Mutating a minibinder against a beta-lactamase hydrolase-like protein

The target was the phosphatase-like domain-containing beta-lactamase hydrolase-like protein from Rhodospirillales.

Target sequence: MTERIKVTDRYTIEKTPPTEDRVGHLSREGYRSLVNLRTHGEQNEVLSPGEEGKVADAHGLAYLNIPVSPQDINHDTADRFHDEVSRLPGPVAIHCASGRRAGLFTFIHVGRQLDMDGHEAATHAESHGYEFASPGAREFLRSAVDNHERDPEP

Starting binder: MPDPKNPTDNDFLRAIWRLIVAELGDRNVSDEELYRVFLRAAEEVQRRFGIKEPLSPDYTQLLFRKFRRRHARYRRWRRRRRRRRGGRR

Modelled complex:
């Protein structure tokens, strides 16, 4: 059984990498996009990112792999995630190995989209039971949300 | 590029906002009236995009807070434009 965090109606964090069967199930549940934050060759790889992309395509899911090393969490990646994921058809399922990377970037993205400040976004993540890897990760989220520039003029 | 059956989040949020502005413009309204306008807009966008499941209560509240903030900013922007024009007379 796969654990998940439903961040909003439109974004779900899958806490384990999907098997082929799980990708098909996501499609049947109504997900339209799958996002994979794993780098290639990670330990206990079930599907490589390339193999997963072929499976996702076979089920009609848009597929995006943004490789994120757990040792290199940075603002350029948060910006890339936000920009590219904003263009995917929703609902979107996001995963990495355990959900820690997926959760970090998804809560930044949602905080930016919903015009939260960094405190709100961090609290929002914690209200879903998300556990930051460190106080530094929490501060990274706060700054990534607070420093995001929005133009409020329509 | 946007697919009405598979909207991006940007498409979904923008469509709601357009309906809110179309109904209210820059009128100063109570939070209660703004909430009702927002709910009607969200329902209409869901219908247009083929989204069958009702919005969850938590997501609904997050969206309302976003659009309340956005409407307040929009109203301030509109007031600045009117003051500039009035000041030129």
């Amino acid at each position: 059984m796969t654990e998940r965090i439903k961040v909003t109606d439109r974004y779900t964090i899958e806490k384990t990498p999907p098997t082929e069967d799980r990708v098909g199930h996501l499609s049947r549940e109504g997900y339209r996009s799958l996002v994979n934050l794993r780098t290639h060759g990670e330990q206990n790889e079930v599907l490589s990112p390339g193999e997963e992309g072929k499976v996702a395509d076979a089920h009609g899911l848009a597929y995006l792999n943004i490789p994120v090393s757990p040792q290199d969490i940075n603002h350029d990646t948060a910006d890339r995630f936000h920009d590219e994921v904003s263009r995917l058809p929703g609902p979107v399922a996001i995963h990495c190995a355990s959900g820690r990377r997926a959760g970090l970037f998804t809560f930044i993205h949602v905080g930016r989209q919903l015009d939260m400040d960094g405190h709100e976004a961090a609290t929002h993540a914690e209200s879903h039971g998300y556990e930051f890897a460190s106080p530094g990760a929490r501060e990274f989220l706060r700054s990534a949300v607070d420093n995001h520039e929005r133009d409020p003029e329509p | 590029m946007p697919d009405p059956k598979n909207p991006t989040d940007n498409d979904f949020l923008r469509a709601i906002w357009r309906l809110i502005v179309a109904e209210l413009g820059d009128r100063n309204v109570s939070d209660e009236e703004l909430y009702r306008v927002f709910l009607r807009a969200a329902e209409e966008v869901q219908r247009r995009f083929g989204i069958k499941e009702p919005l969850s209560p938590d997501y609904t509240q997050l969206l309302f807070r976003k659009f309340r903030r956005r409407h307040a900013r929009y109203r301030r922007w509109r007031r600045r434009r009117r003051r500039r024009r009035g000041g030129r007379r």

All structures and binding outcomes described here were computed, and none was checked by experiment.

The first candidate carried Y59H, and predicted affinity fell sharply. Tyr59, in the binder's third helix, had rested against the target's Thr8, Asp9 and Arg10, where a strand runs into a loop. With histidine, the binder could not be placed reliably. The smaller, more polar ring probably covered this surface less well.

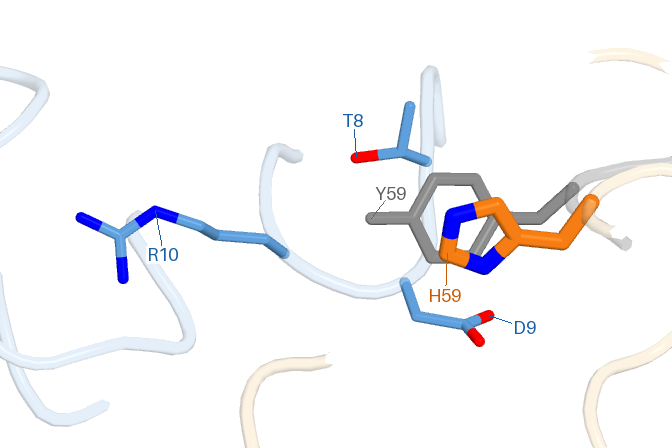
Y59H beside target Thr8, Asp9 and Arg10, with the old side chain in gray, the new one in orange and target residues in blue. Here and below, any dashes link polar atoms that lie close in one sampled model; only those that persist from model to model count as bonds in the text.

L62V also brought a large fall in predicted affinity. One turn further along the helix, binder Leu62 had nestled against target Leu114 and His124, and the valine candidate had no dependable binding geometry. Valine is hydrophobic too, but it is shorter and may have been unable to reach both residues.

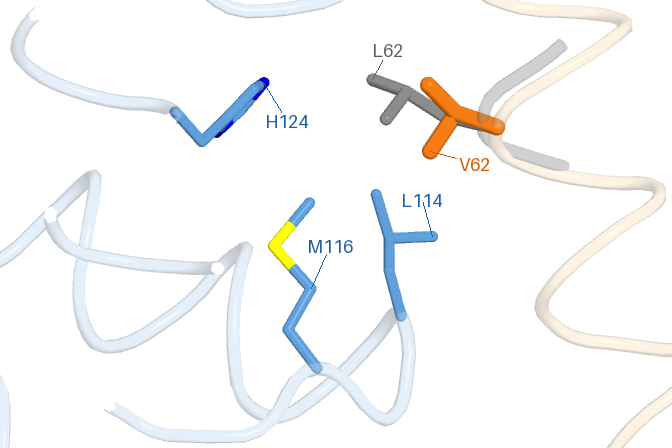
L62V with target Leu114, Met116 and His124.

With R69Q, predicted affinity fell steeply. Arg69, also in the binder's third helix, had hydrogen-bonded to the backbone of target Leu114 and Asp115, lain against Asp115 and formed a salt bridge with Glu120. Glutamine only grazed Asp115, suggesting that this acidic patch called for a long, positively charged side chain.

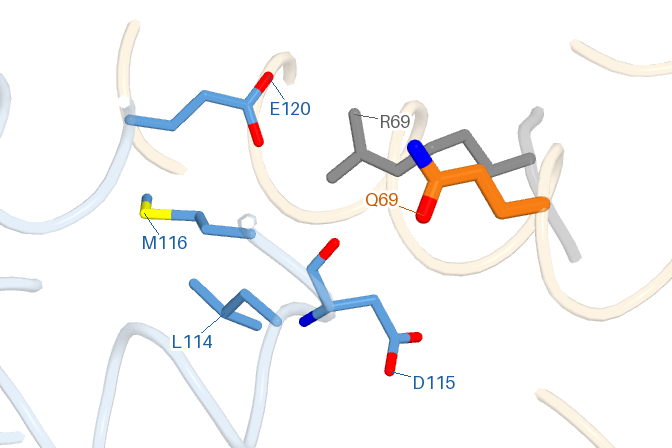
R69Q with target Leu114, Asp115, Met116 and Glu120.

Predicted affinity fell far with L63Q, and the binder's placement became uncertain. Leu63, in the same helix, had only brushed target Leu114, so its contacts did not explain the loss. The leucine may have supported the binder's own fold.

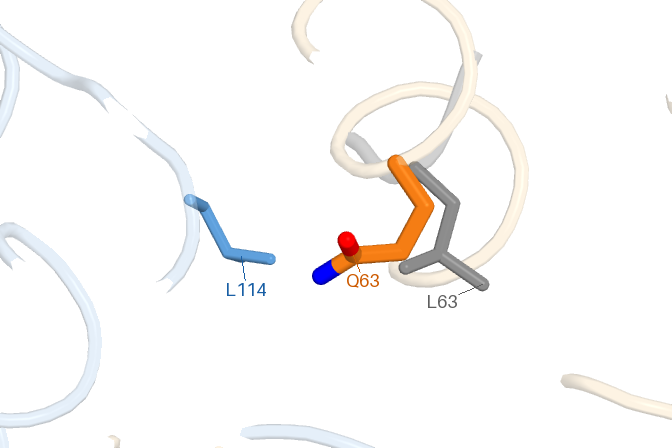
L63Q near target Leu114, with the variant superimposed on the earlier design's pose.

The next candidate, S56G, showed a large fall in predicted affinity. Ser56, in the binder loop before the third helix, had hydrogen-bonded to target Asp9 through both backbone and side chain. The glycine candidate gave no trustworthy model of the complex. Glycine lacks the hydroxyl and makes a loop more flexible, and either could have weakened this attachment.

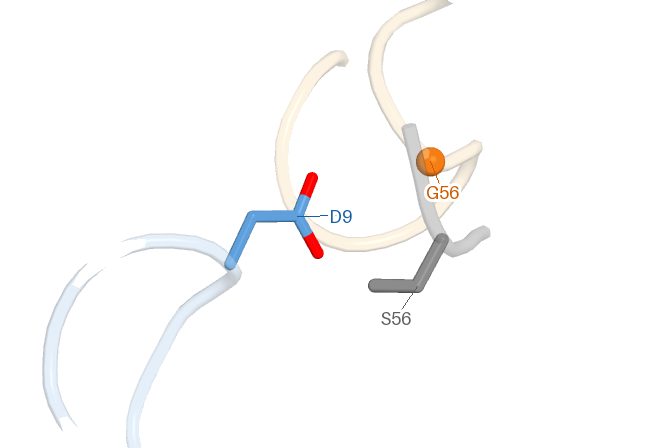
S56G with target Asp9.

D58E made predicted affinity rise, and this candidate replaced the starting binder as the best design so far. Asp58, early in the third helix, had made no lasting contact with the target, whereas glutamate hydrogen-bonded to target His128. An extra methylene apparently brought the same charge within reach. Elsewhere, binder Trp17 came to lie against target Pro154.

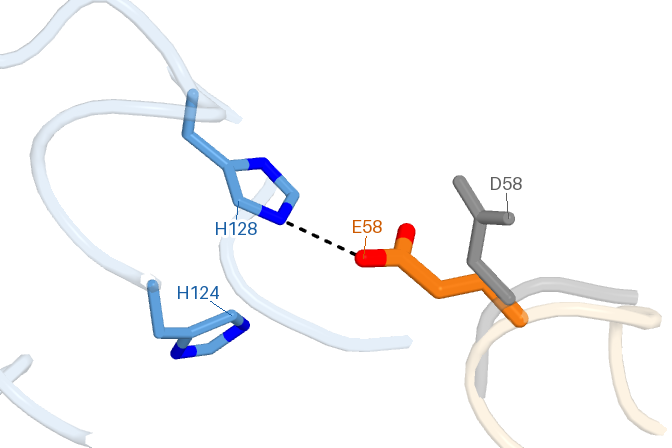
D58E with target His124 and His128.

When L13A was added to that design, predicted affinity fell. Leu13, in the binder's first helix, had leaned on target Gln113. Alanine kept no consistent contact, and binder Trp17 lost touch with target Pro154. A methyl group was probably too small to fill the space.

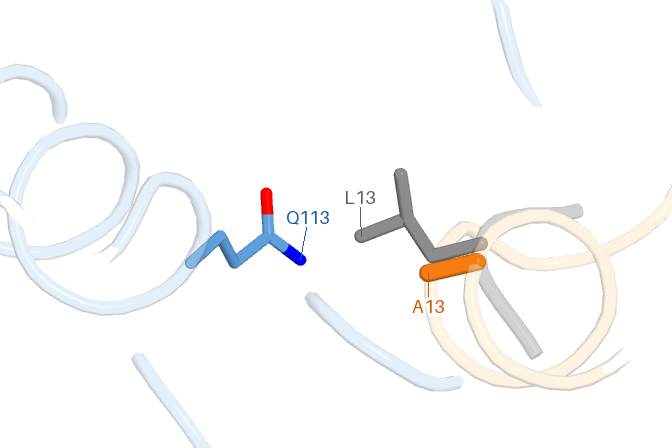
L13A with target Gln113.

Y59L caused predicted affinity to fall sharply. Leucine retained the tyrosine's contacts with target Thr8 and Asp9, but not with Arg10. Binder Asp9 also lost its packing against target Gln113, and binder Trp77 left target Pro154, although binder Arg70 gained a hydrogen bond to the backbone of target Glu153. Together with the histidine result, this suggested that the site needed the breadth and reach of tyrosine.

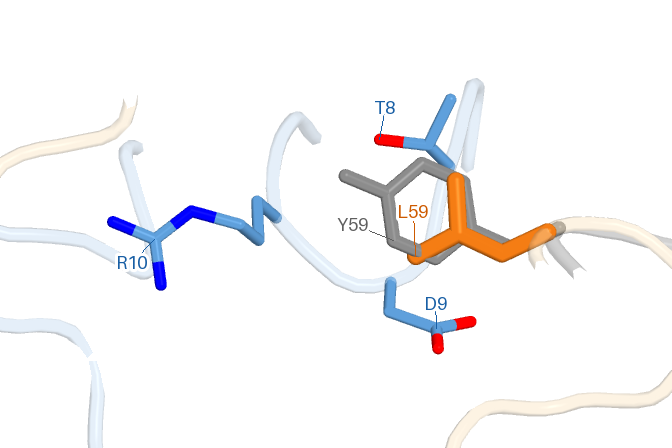
Y59L with target Thr8, Asp9 and Arg10.

Predicted affinity rose with K66Y, which joined D58E in the best design so far. Lys66, in the third helix, had formed a salt bridge with target Asp115 and a hydrogen bond to the backbone of target Gln113. Tyrosine gave these up but stayed against target Leu114 and Asp115. Binder Asn6 gained contact with target Pro89, binder Leu13 reached Leu114, and binder Arg69 hydrogen-bonded to the Leu114 backbone, while Trp17 parted from target Pro154. Aromatic packing and the tighter fit around Leu114 seemingly outweighed the lost polar interactions.

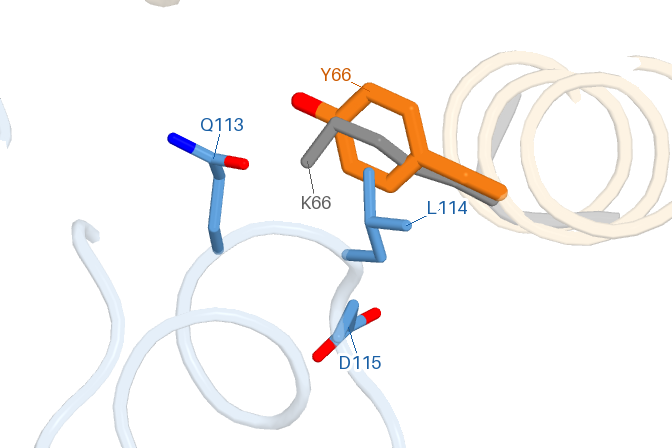
K66Y with target Gln113, Leu114 and Asp115.

N6Y left predicted affinity about level and was not kept. In the binder's N-terminal loop, Asn6 had touched target Pro89, while tyrosine lay against target Arg32 instead. The two contacts were perhaps of similar value.

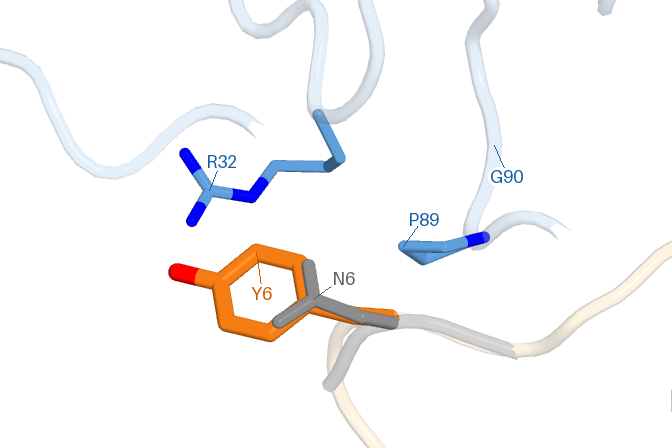
N6Y with target Arg32, Pro89 and Gly90.

With S56N, predicted affinity fell. Asparagine preserved the backbone hydrogen bond to target Asp9 but lost the one made by the serine side chain. Binder Tyr59 also slipped away from target Arg10, though binder Leu62 gained contact with target Met116. Since neither glycine nor asparagine could stand in for serine, its short hydroxyl side chain seemed particularly suited to the aspartate.

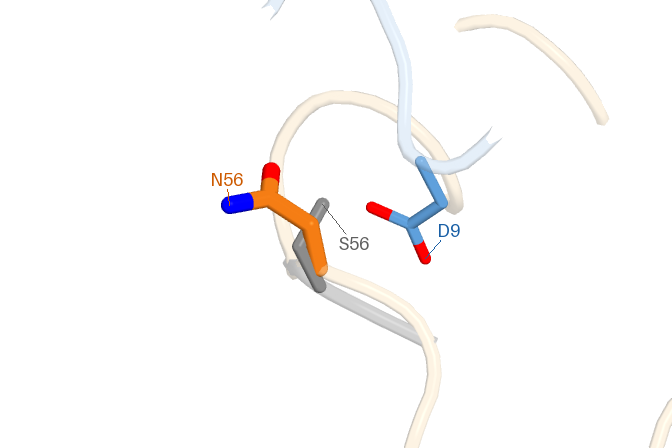
S56N with target Asp9.

A72R made little difference to predicted affinity and was set aside. Neither alanine nor arginine at this position in the third helix engaged the target consistently, so the added charge presumably had no partner.

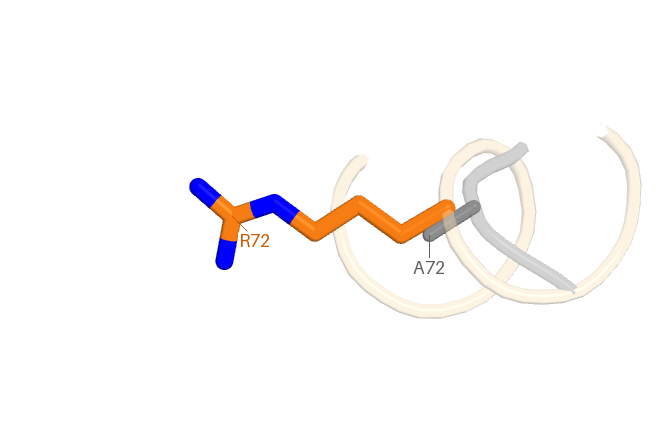
A72R, with no target residue close enough to be drawn.

Predicted affinity held steady with R69K, and the best design so far kept its arginine. Lysine preserved the salt bridge to target Glu120 and the hydrogen bond to the backbone of target Asp115. It lost the bond to the Leu114 backbone and the salt bridge to Asp115, though it still lay against that residue, and binder Arg70 gained a hydrogen bond to the backbone of target Pro154. Because lysine was tolerated where glutamine had not been, charge and reach appeared to matter more than the guanidinium group itself.

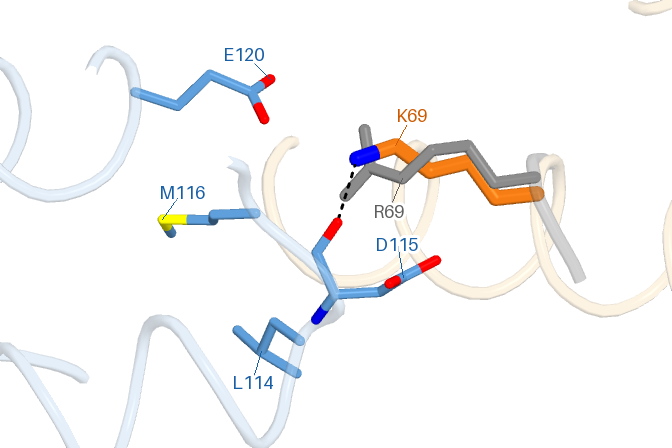
R69K with target Leu114, Asp115, Met116 and Glu120.

L62E produced a steep fall in predicted affinity. Glutamate hydrogen-bonded to target His124 but gave up the leucine's packing against that residue and target Leu114. Binder Asn6 also lost contact with target Pro89, and binder Asp9 its packing against target Gln113. Burying a charge beside Leu114 was probably costly. Taken with valine, this pointed to a need for both nonpolar character and sufficient length.

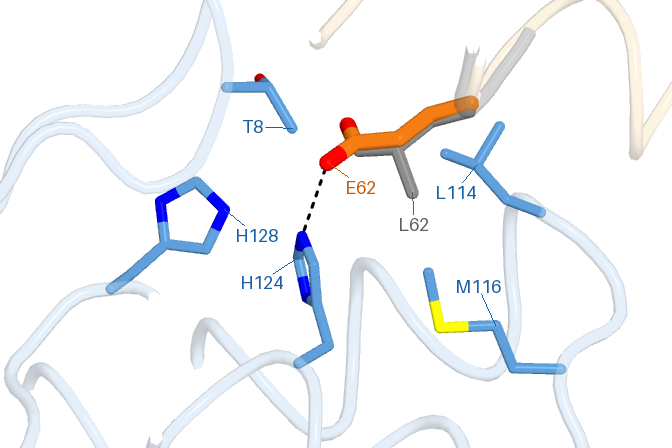
L62E with target Thr8, Leu114, Met116, His124 and His128.

With D9T, predicted affinity rose, and the mutation was carried into the best design so far. Asp9, in the binder's first helix, had formed a salt bridge with target Arg10 and hydrogen bonds with target Tyr11 and Gln113. Threonine remained in contact with all of them and hydrogen-bonded to Arg10 and Tyr11, while neighboring binder Asn10 took up hydrogen bonding to Gln113. A neutral hydroxyl may have satisfied this site while being easier to bury than a carboxylate.

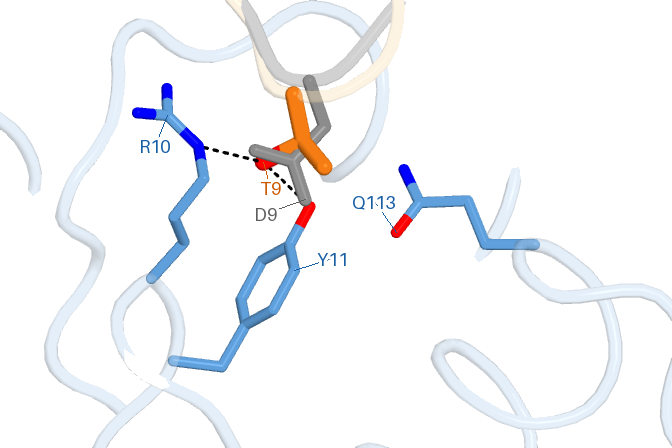
Binder mutation D9T with target Arg10, Tyr11 and Gln113.

R65T left predicted affinity essentially unchanged and was not adopted. Arg65, in the third helix, had formed a salt bridge with target Glu120 in the starting design but by now only skimmed it. Threonine had no regular target contact, and binder Arg69 lost its hydrogen bond to the backbone of target Leu114. Neither interaction appeared essential.

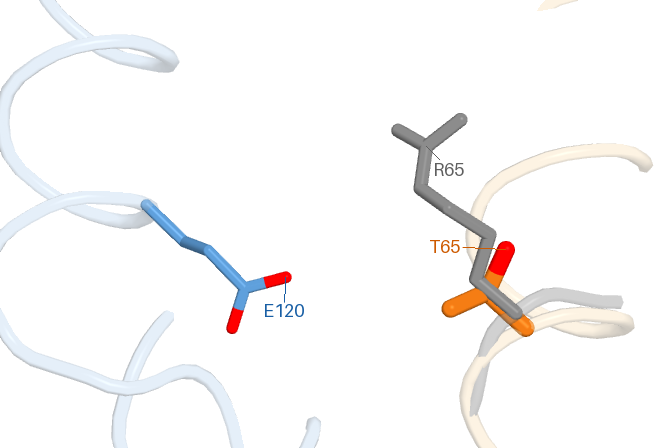
R65T with target Glu120.

After Y74W, predicted affinity stayed about the same, so tyrosine remained. Tyr74, late in the binder's third helix, had rested on Pro154 at the target's C-terminus, whereas tryptophan made only glancing contact with target Glu153 and Pro154. This probably mobile tail seemed to offer little to a larger ring.

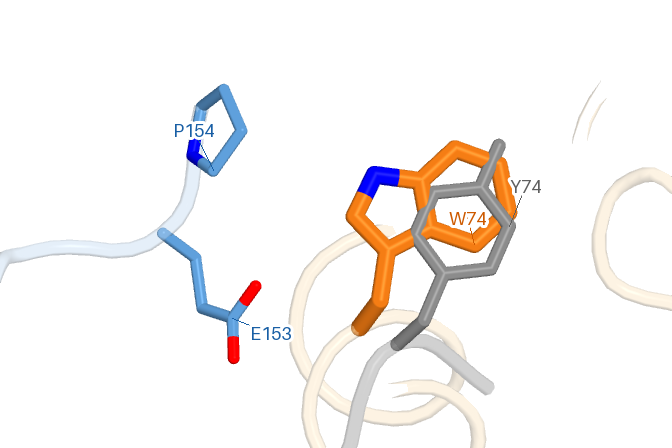
Y74W with target Glu153 and Pro154.

The best design overall was D9T+D58E+K66Y. Its interface was modelled with confidence, and its predicted affinity was far above that of the starting binder.

Final binder: MPDPKNPTTNDFLRAIWRLIVAELGDRNVSDEELYRVFLRAAEEVQRRFGIKEPLSPEYTQLLFRYFRRRHARYRRWRRRRRRRRGGRR

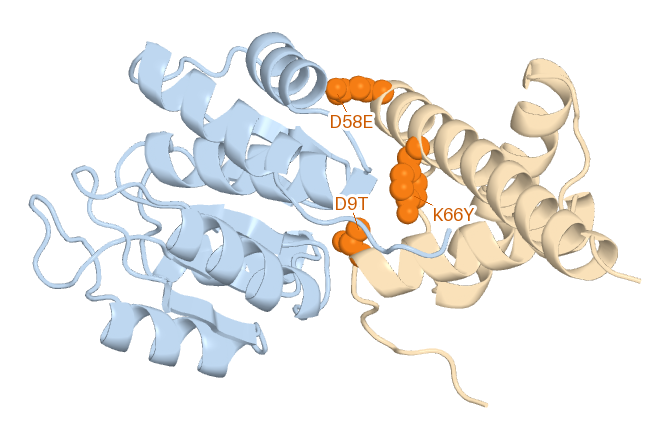
The whole final complex, with the target in pale blue, the binder in pale orange and the side chains that differ from the start as orange spheres.

The predictions favored a binder that gripped two parts of this target. On the stretch from target Thr8 to Tyr11, they favored a broad tyrosine ring at binder position 59, a serine at 56 to hydrogen-bond with target Asp9, and a neutral threonine at 9 to meet target Arg10 and Tyr11. Around target Gln113 and Leu114, they favored leucines at binder positions 13 and 62 and an aromatic tyrosine at 66. Bordering that patch, a long positive side chain at 69, either arginine or lysine, suited target Asp115 and Glu120, and glutamate at 58 was long enough to reach target His128.

The changes to avoid, by these predictions, were shortening the leucines at binder positions 13 and 62, placing an acid at 62, substituting smaller side chains for Tyr59, losing the hydroxyl at 56 and neutralizing 69. Leu63 was also worth preserving despite its slight contact with the target. Binder positions 6, 65, 72 and 74 each tolerated the one substitution tried, with no clear gain in predicted affinity.